Designing a minibinder against the DNA processing protein DprA

Our target is a putative DNA processing protein, DprA, from Heliobacteriaceae. The site we are looking at is a stretch of surface loops and their neighbouring helices.

Here is the target: MTHPPALSERDSWIALSALPGIGPRRFYALLGHFGTARNAWLAADERWDGVAGLSRQGWERTLQARRRADRVTVLLRRLTQGDIAAVLLIDEQYPALLRSIPDPPPVLYVRGKLTAEDESAFAIVGTRKPSAYGVKACAAIARDLAQHGRTVVSGMARGIDGIAHQSALEAGGRTIAVLAGGVDVIYPPEHGKLASRIVEQGALVSEYPPGKRPEPGTFPVRNRIISGLSNGVIVVEAGEKSGALITADQALEQGRDVFAVPGPITLPQSIGTNRLIQQGAKLVITVEDILDEVQRQLTLPLSAPAHSSDEQLSENRLSSDQSEAERRILEILDWEPRSADELAARLGLSGSEVAAALTLLELKGRVQMERGGGFVAV

And here is our starting binder, 68 residues long: MSELTEEEKEIIAEYRKFLEKSRALLIKLLQSDNPRERKYAEHMLPEVTEDLEFYVALYKNPDKYRKR

Folding the sequences together gives this model.
């Protein structure tokens, strides 16, 4: 019987999240049970019994991978090369929109650069086989979003995804591709040059570690990140049965806007978009139809204020600061709802620190967001 | 000069294997007890099948690859 190597809390997050059988729900269940990722990583195998409703035997594949630790060692070494960043849920640079979805990835792998401007992003998705009209509509919308400083998010698939990325780049804008495998595993094969251009003017991102090949089940999981990075999802063309419609459903579950480009009732590629409009998606004629929804809010979901002296403190206090922030929030919260802004002010913490702590507490089942956006203790 | 390079053939073959594995899983998911899995399979199976047919046909008709 071998024991896993001791790791820092940050490396334990990465290691734990990379084990087979651990998606976000199981990751956060392990955090809730053991308190920290490091504690979960070091815990004896038998202590995993009952976590997330799985017996010790139910965890066996995961525990075997933890005992071997060879893939984790390779992963951590690969990250030292510096061209791929592991961004944790608790990091300040973790996208705020993504943090707010029901099952946020505990680790986001980034090749290229995420920036504060990405908080105003919109996703463009659609069929892999667009009509000539769909090609033109996608290109126009992506170009116009980019010209208004909006990052274009898509999945780099054949068809609408690829056109959206290329048009944003041609307009001089930023674009983010969300992959269903590691950010160093490029697919489809013909998008190799596109991927390189995206890295130069945006980012490739993935929930999956470097080297991970896409698997049949990773695409639906990936789609929630496309919508989760975005203020809204624009469906340009989709048939009656299209993966783009799954992304639209996920956007609705995340509380994000859904926009659809209308098309002729005789065009198979417009059946799905026309039905979305019938179901309440906003009909898009021009980019102003998309931008007017965001402008009405006035309090854009901007990233937390740029740091003050937090960068040095954050590095020195990563795991203990997070646990302390959670504890201090729980000391304040009761049955009376309190906003994240109020908590930040009372505790002297940045908006991003409070947001990360509240997200973890909610995922752990300790707090709940009420209608109106306030939080209460559970 | 329209022939696929050996490197292109290898990359396409690997992606084709992934698509075949994906199709096999999606066919199984059509009979899943989980409604979300059935919905996913219903929406994705036609698209994966279309992509697979595209890459199968590519060896016989390389001109389609050139349009990319």
């Amino acid at each position: 019987m071998t024991h896993p190597p001791a790791l820092s809390e940050r490396d334990s997050w990465i290691a734990l999240s990379a084990l087979p059988g651990i998606g976000p729900r199981r990751f956060y269940a392990l955090l809730g049970h053991f308190g920290t990722a490091r504690n979960a990583w070091l815990a004896a195998d038998e202590r995993w019994d009952g976590v997330a409703g799985l017996s010790r035997q139910g965890w066996e594949r995961t525990l075997q991978a933890r005992r071997r630790a060879d893939r984790v060692t390779v992963l951590l070494r690969r990250l030292t090369q510096g061209d791929i960043a592991a961004v944790l849920l608790i990091d300040e640079q973790y996208p705020a929109l993504l943090r707010s979805i029901p099952d946020p990835p505990p680790v986001l792998y980034v090749r290229g650069k995420l920036t504060a401007e990405d908080e105003s992003a919109f996703a463009i998705v659609g069929t892999r086989k667009p009509s000539a009209y769909g090609v033109k509509a996608c290109a126009a919308i992506a170009r116009d979003l980019a010209q208004h400083g909006r990052t274009v998010v898509s999945g780099m698939a054949r068809g609408i995804d690829g056109i959206a990325h290329q048009s944003a780049l041609e307009a001089g804008g930023r674009t983010i591709a969300v992959l269903a495998g590691g950010v160093d595993v490029i697919y489809p094969p013909e998008h190799g040059k596109l991927a390189s251009r995206i890295v130069e003017q945006g980012a490739l991102v993935s929930e999956y570690p470097p080297g991970k090949r896409p698997e049949p089940g990773t695409f639906p999981v990936r789609n929630r990140i496309i919508s989760g990075l975005s203020n809204g999802v624009i469906v340009v063309e989709a048939g009656e049965k299209s993966g783009a419609l799954i992304t639209a459903d996920q956007a609705l579950e995340q509380g994000r806007d859904v926009f659809a480009v209308p098309g002729p009732i005789t065009l198979p590629q417009s059946i799905g978009t026309n039905r979305l409009i019938q179901q309440g998606a906003k009909l898009v004629i021009t980019v102003e139809d998309i931008l007017d929804e965001v402008q009405r809010q006035l309090t854009l979901p901007l990233s937390a204020p740029a740091h003050s002296s937090d960068e040095q403190l954050s590095e020195n206090r990563l795991s203990s600061d997070q646990s302390e922030a959670e504890r201090r929030i729980l000391e304040i919260l009761d049955w009376e709802p309190r906003s994240a802004d109020e908590l930040a002010a009372r505790l002297g913490l940045s908006g991003s620190e409070v947001a990360a702590a509240l997200t973890l507490l909610e995922l752990k089942g300790r707090v709940q967001m009420e209608r109106g956006g306030g939080f209460v203790a559970v | 000069m329209s022939e696929l390079t050996e490197e292109e053939k290898e990359i396409i073959a690997e992606y084709r294997k992934f698509l075949e594995k994906s199709r096999a899983l999606l066919i199984k998911l059509l009979q899943s007890d989980n409604p979300r899995e059935r919905k996913y399979a219903e929406h994705m199976l036609p698209e994966v099948t279309e992509d697979l047919e595209f890459y199968v046909a590519l060896y016989k008709n390389p001109d389609k690859y050139r349009k990319r």

All structures and outcomes here are computational predictions, presumably fair guesses but not measured results. Each round adds mutations to the best design so far, which we call the template. At the outset, the model cannot place the binder on the target with any assurance.

Round 1. Given I11R/R68G, the model would expect improved binding. The binder now finds a definite position, with Arg11 on its first helix grazing target Pro189, and the backbone of its terminal Gly68 hydrogen bonding to target His191. We cannot tell which mutation matters more, and both enter the template.

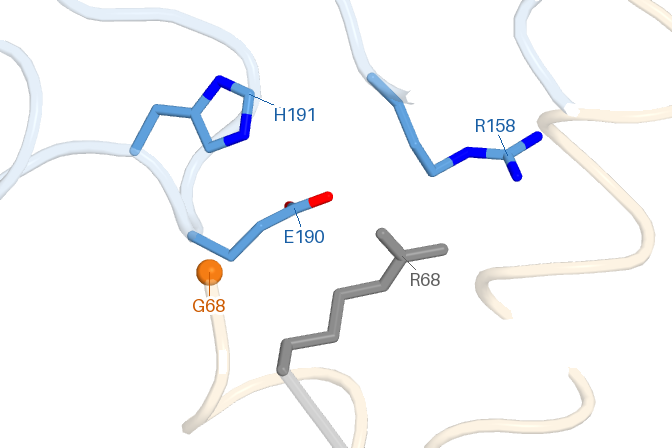
R68G is shown near target Arg158, Glu190 and His191, with the old side chain in gray, the new in orange and target residues in blue. Only one of the repeated predictions is pictured each time, with dashes for its possible hydrogen bonds; some don't hold up in repeat predictions, and the text doesn't count them.

Round 2. With H43E/E47H, predicted engagement of the target wanes sharply. On the template's second helix, His43 rests against target Lys241, Ser242, Leu245 and Ile246, while binder Glu47 forms a salt bridge to target Arg128 and hydrogen bonds to Ser242 and the Gly243 backbone. The variant cannot be reliably placed, perhaps because it loses the ring, the charge pair or both. We keep the template.

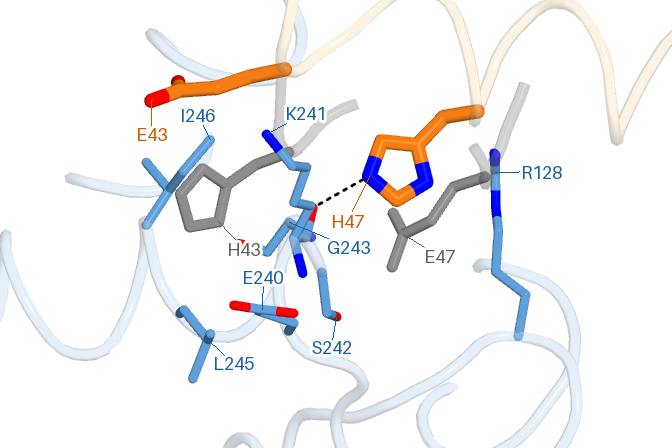
H43E/E47H is shown with target Arg128, Lys241, Ser242, Gly243, Leu245 and Ile246.

Round 3. The Y15F/F54L variant, modelled with the target, is seemingly a much weaker binder. In the template, Tyr15 lies against target Tyr187, Pro188 and Pro189, and Phe54 against target Arg158. The variant has no dependable placement and is dropped. Position 15 keeps its ring, so we might suspect Leu54, which offers the arginine no aromatic face.

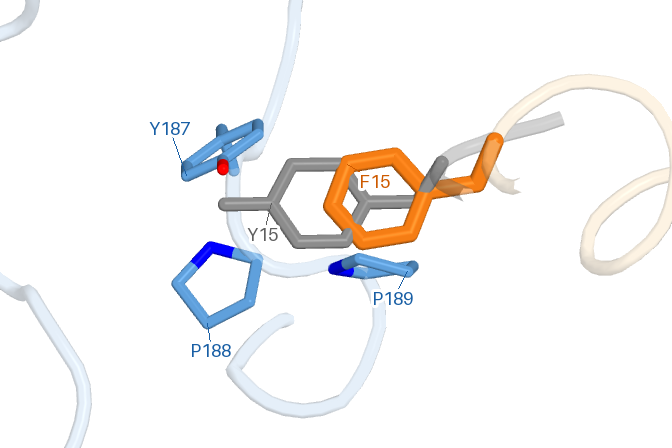
Y15F is shown beside target Tyr187, Pro188 and Pro189.

Round 4. By the model's reckoning, L26M/E47D/E50D makes a far stronger binder than the template. Binder Met26 now brushes target Pro216. The shortened acids, Asp47 and Asp50, lie against target Arg128 and Lys129 respectively, without the former salt bridges. Asp47 lets go of target Ser242 but keeps its bond to Gly243, and the Asp50 backbone bonds to target Arg158. Binder His43 also gains a backbone hydrogen bond with target Gly243, and binder Asp51 settles against target Arg128. Shorter side chains may let the helix sit closer. All three mutations go forward.

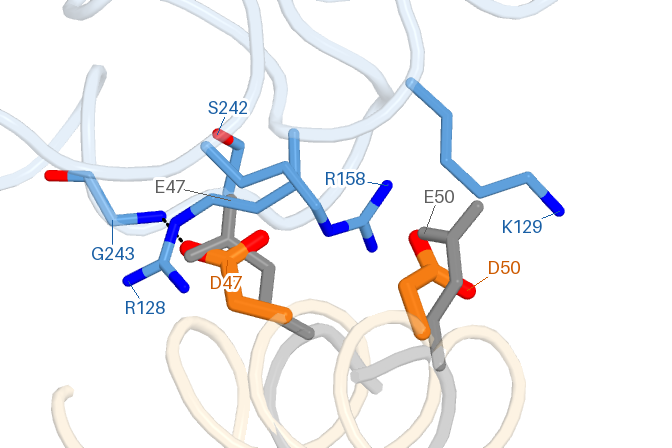
E47D/E50D is shown with target Arg128, Lys129, Arg158, Ser242 and Gly243.

Round 5. Where F54W/Y55M is made, predicted affinity is roughly preserved. Binder Trp54 still covers target Arg158, and it supplies a hydrogen bond to target Glu190 just as position 55 loses one. Met55 keeps the contact with target Pro189. The trade may simply balance, though binder Asp47 and Asp50 also gain salt bridges without evident benefit. The template stands.

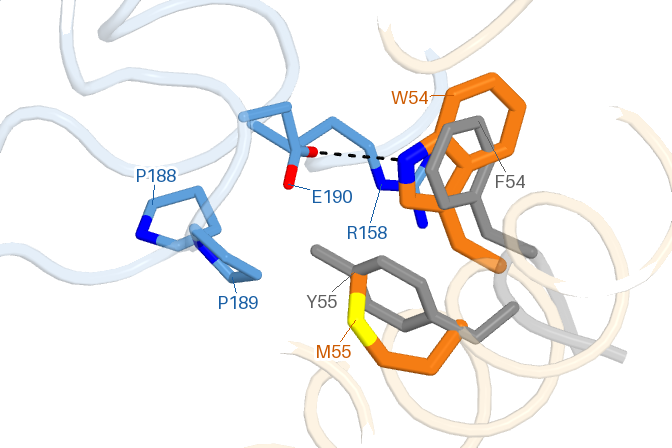
F54W/Y55M is shown with target Arg158, Pro188, Pro189 and Glu190.

Round 6. Here is the call for A41G/L58V: predicted binding is up. Neither position makes lasting contact with the target, before or after, so direct contacts do not explain this. Elsewhere, binder Arg36 gains a salt bridge to target Glu253 and binder Asp51 stops packing against target Arg128, which could reflect a small shift of the helix. This becomes our template.

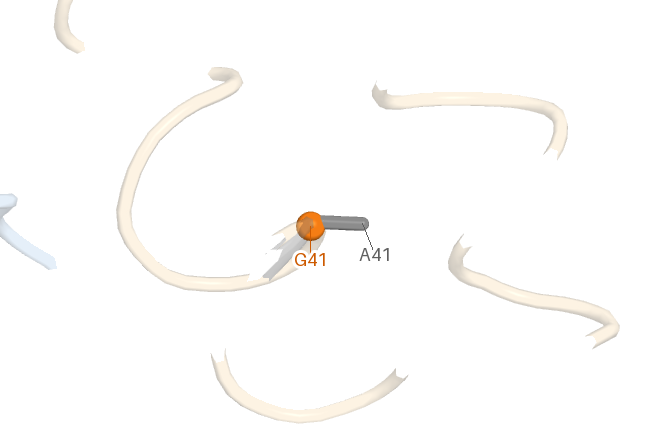
A41G is shown, with no target residue near enough to draw.

Round 7. Given S22M/L25H, the model would expect essentially unaltered binding. Both binder positions touch target Pro216 before and after, and the longer Met22 also reaches target Phe219. These positions appear tolerant, but the added contact brings no clear gain, and we leave the template alone.

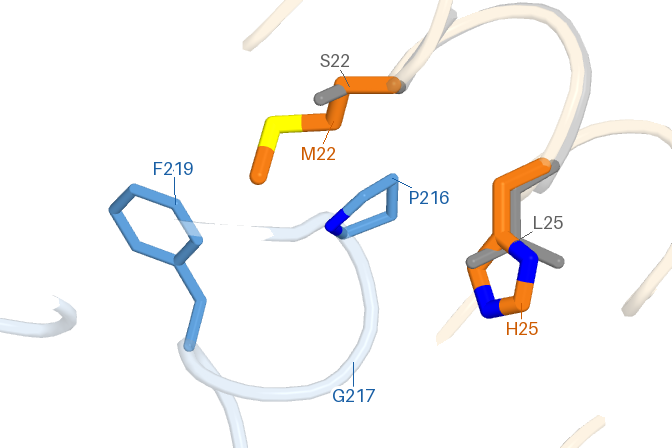
S22M/L25H is shown with target Pro216, Gly217 and Phe219.

Round 8. With F18K/D47E/F54D, computed engagement falls steeply. The model no longer settles on a placement, so we discard the variant. In the template, Phe18 lies across target Pro214, Glu215, Pro216 and Phe219, Asp47 meets target Arg128 and Gly243, and Phe54 covers target Arg158. Swapping two rings for charges plausibly removes important packing, and the longer acid at 47 may add to the cost.

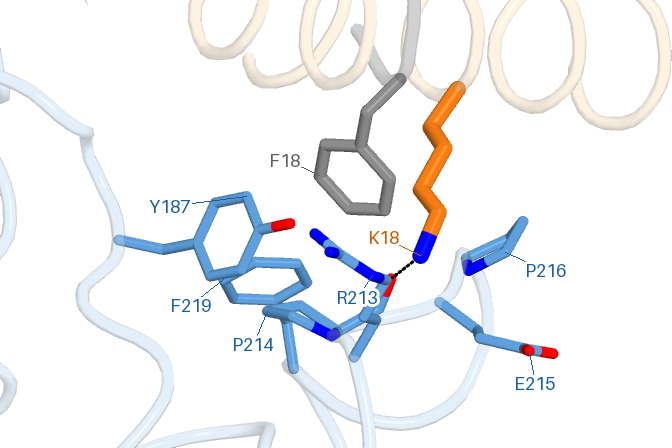
F18K is shown among target Tyr187, Arg213, Pro214, Glu215, Pro216 and Phe219.

Round 9. Modelled in complex, the E42D/E53F variant is seemingly a weaker binder. Binder Asp42 retains the salt bridge to target Lys241, while Phe53 loses the glancing contact that glutamate had with target Lys129. These small differences hardly explain the result, though removing an acid near a basic loop may contribute. Neither mutation is kept.

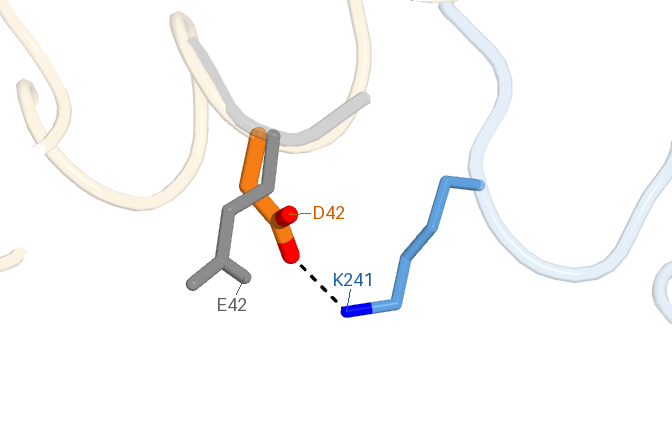
E42D is shown beside target Lys241.

Round 10. By the model's reckoning, F18M/R36Y binds more weakly than the template. Binder Met18 keeps most of the ring's partners but loses target Pro216. Binder Tyr36 gives up the salt bridge to target Glu253 and only skims Leu313, Ser314 and Glu315 of the target. Either loss could be responsible, and the template stays.

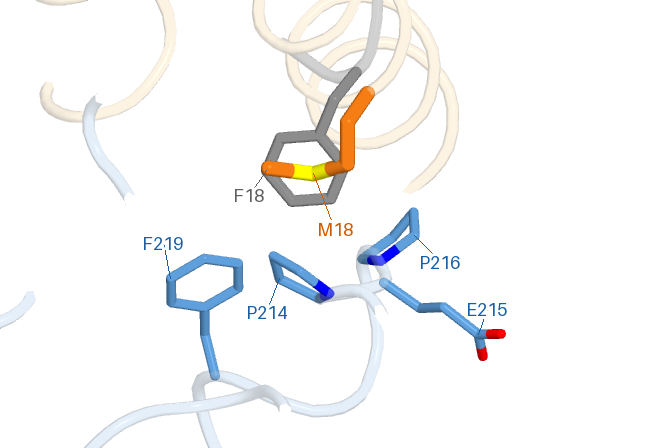
F18M is shown with target Pro214, Glu215, Pro216 and Phe219.

Round 11. Where Y15F/H43Y/Y65F is made, expected affinity holds about steady. Each new ring keeps its predecessor's packing partners, including target Pro189 and Glu190 for binder Phe65, and Tyr43 adds a backbone hydrogen bond with target Ser242. The hydroxyls at 15 and 65 look dispensable, which supports our suspicion of F54L in round 3, although that was on an earlier template. We carry nothing forward.

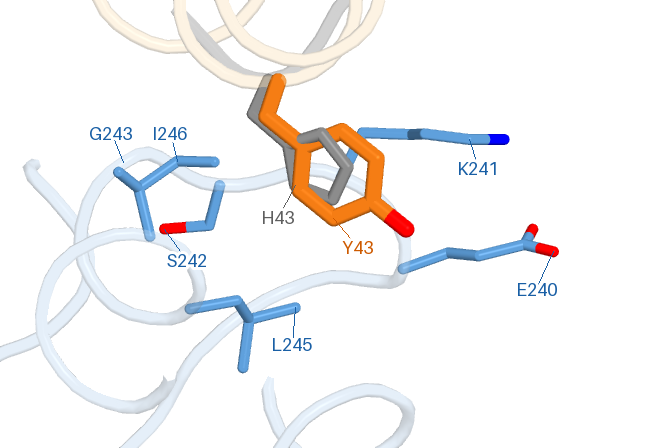
H43Y is shown with target Glu240, Lys241, Ser242, Gly243, Leu245 and Ile246.

Round 12. The call for D47E/F54E is that predicted binding is far down. Binder Glu47 regains its salt bridge to target Arg128 and its bond to Ser242, and Glu54 still touches target Arg158. Yet the backbone bonds from binder His43 to target Gly243 and from binder Asp50 to target Arg158 disappear. Those are the bonds gained in round 4, which suggests that glutamate at 47 holds the helix away, though losing the ring at 54 may matter as much. We stay with the template.

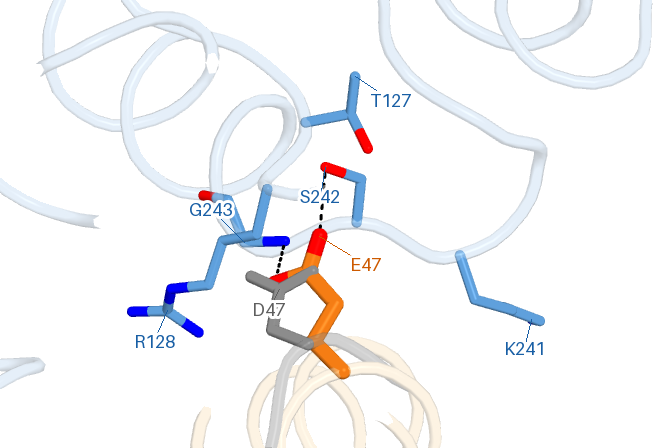
D47E is shown with target Thr127, Arg128, Lys241, Ser242 and Gly243.

Round 13. Given Y15G/K21M, the model would expect diminished binding. Binder Met21 only grazes target Pro216, as the lysine did, but Gly15 abandons the packing against target Tyr187, Pro188 and Pro189. Binder Asp50 also loses its backbone bond to target Arg158. The missing ring seems the likelier cause, and glycine may loosen the helix too. The variant is set aside.

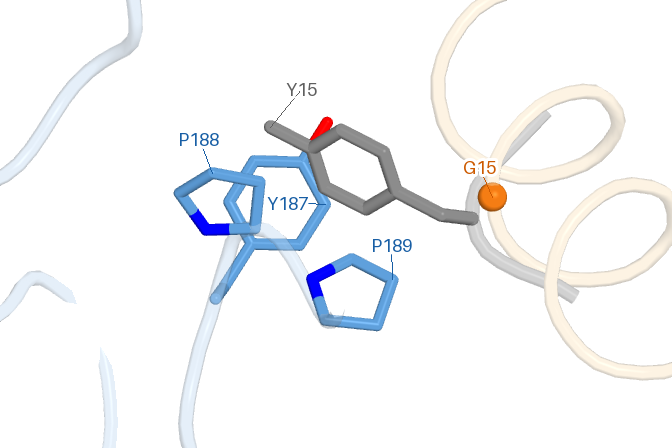
Y15G is shown beside target Tyr187, Pro188 and Pro189.

Our best design is therefore the one from round 6, carrying I11R/L26M/A41G/E47D/E50D/L58V/R68G. It has a confidently modelled interface and is predicted to bind far better than the start.

Here is its sequence: MSELTEEEKERIAEYRKFLEKSRALMIKLLQSDNPRERKYGEHMLPDVTDDLEFYVAVYKNPDKYRKG

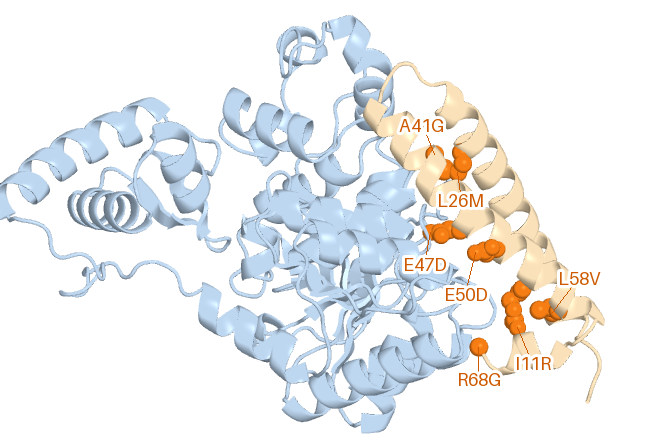
The whole final complex is shown with the target pale blue, the binder pale orange and side chains that differ from the start as orange spheres.

So what does this target want? The predictions favor aromatic rings at binder positions 15 and 18, over the target's proline-rich patches, and at 54, against target Arg158. They also favor histidine or tyrosine at 43, beside target Leu245 and Ile246. Facing the target's basic loops, they favor short aspartates at 47 and 50, which come with backbone hydrogen bonds. Charge pairs complete the modelled interface: binder Glu14 with target Arg213, Arg36 with target Glu253, Lys39 with target Asp249, Glu42 with target Lys241, and Asp51 with target Arg128 and Arg158.

Because the mutations always come in groups, each preference is an inference. With that caution, the predictions favor keeping those rings rather than trading them for charged, aliphatic or tiny residues, and avoiding a longer acid at 47, even when it offers another salt bridge.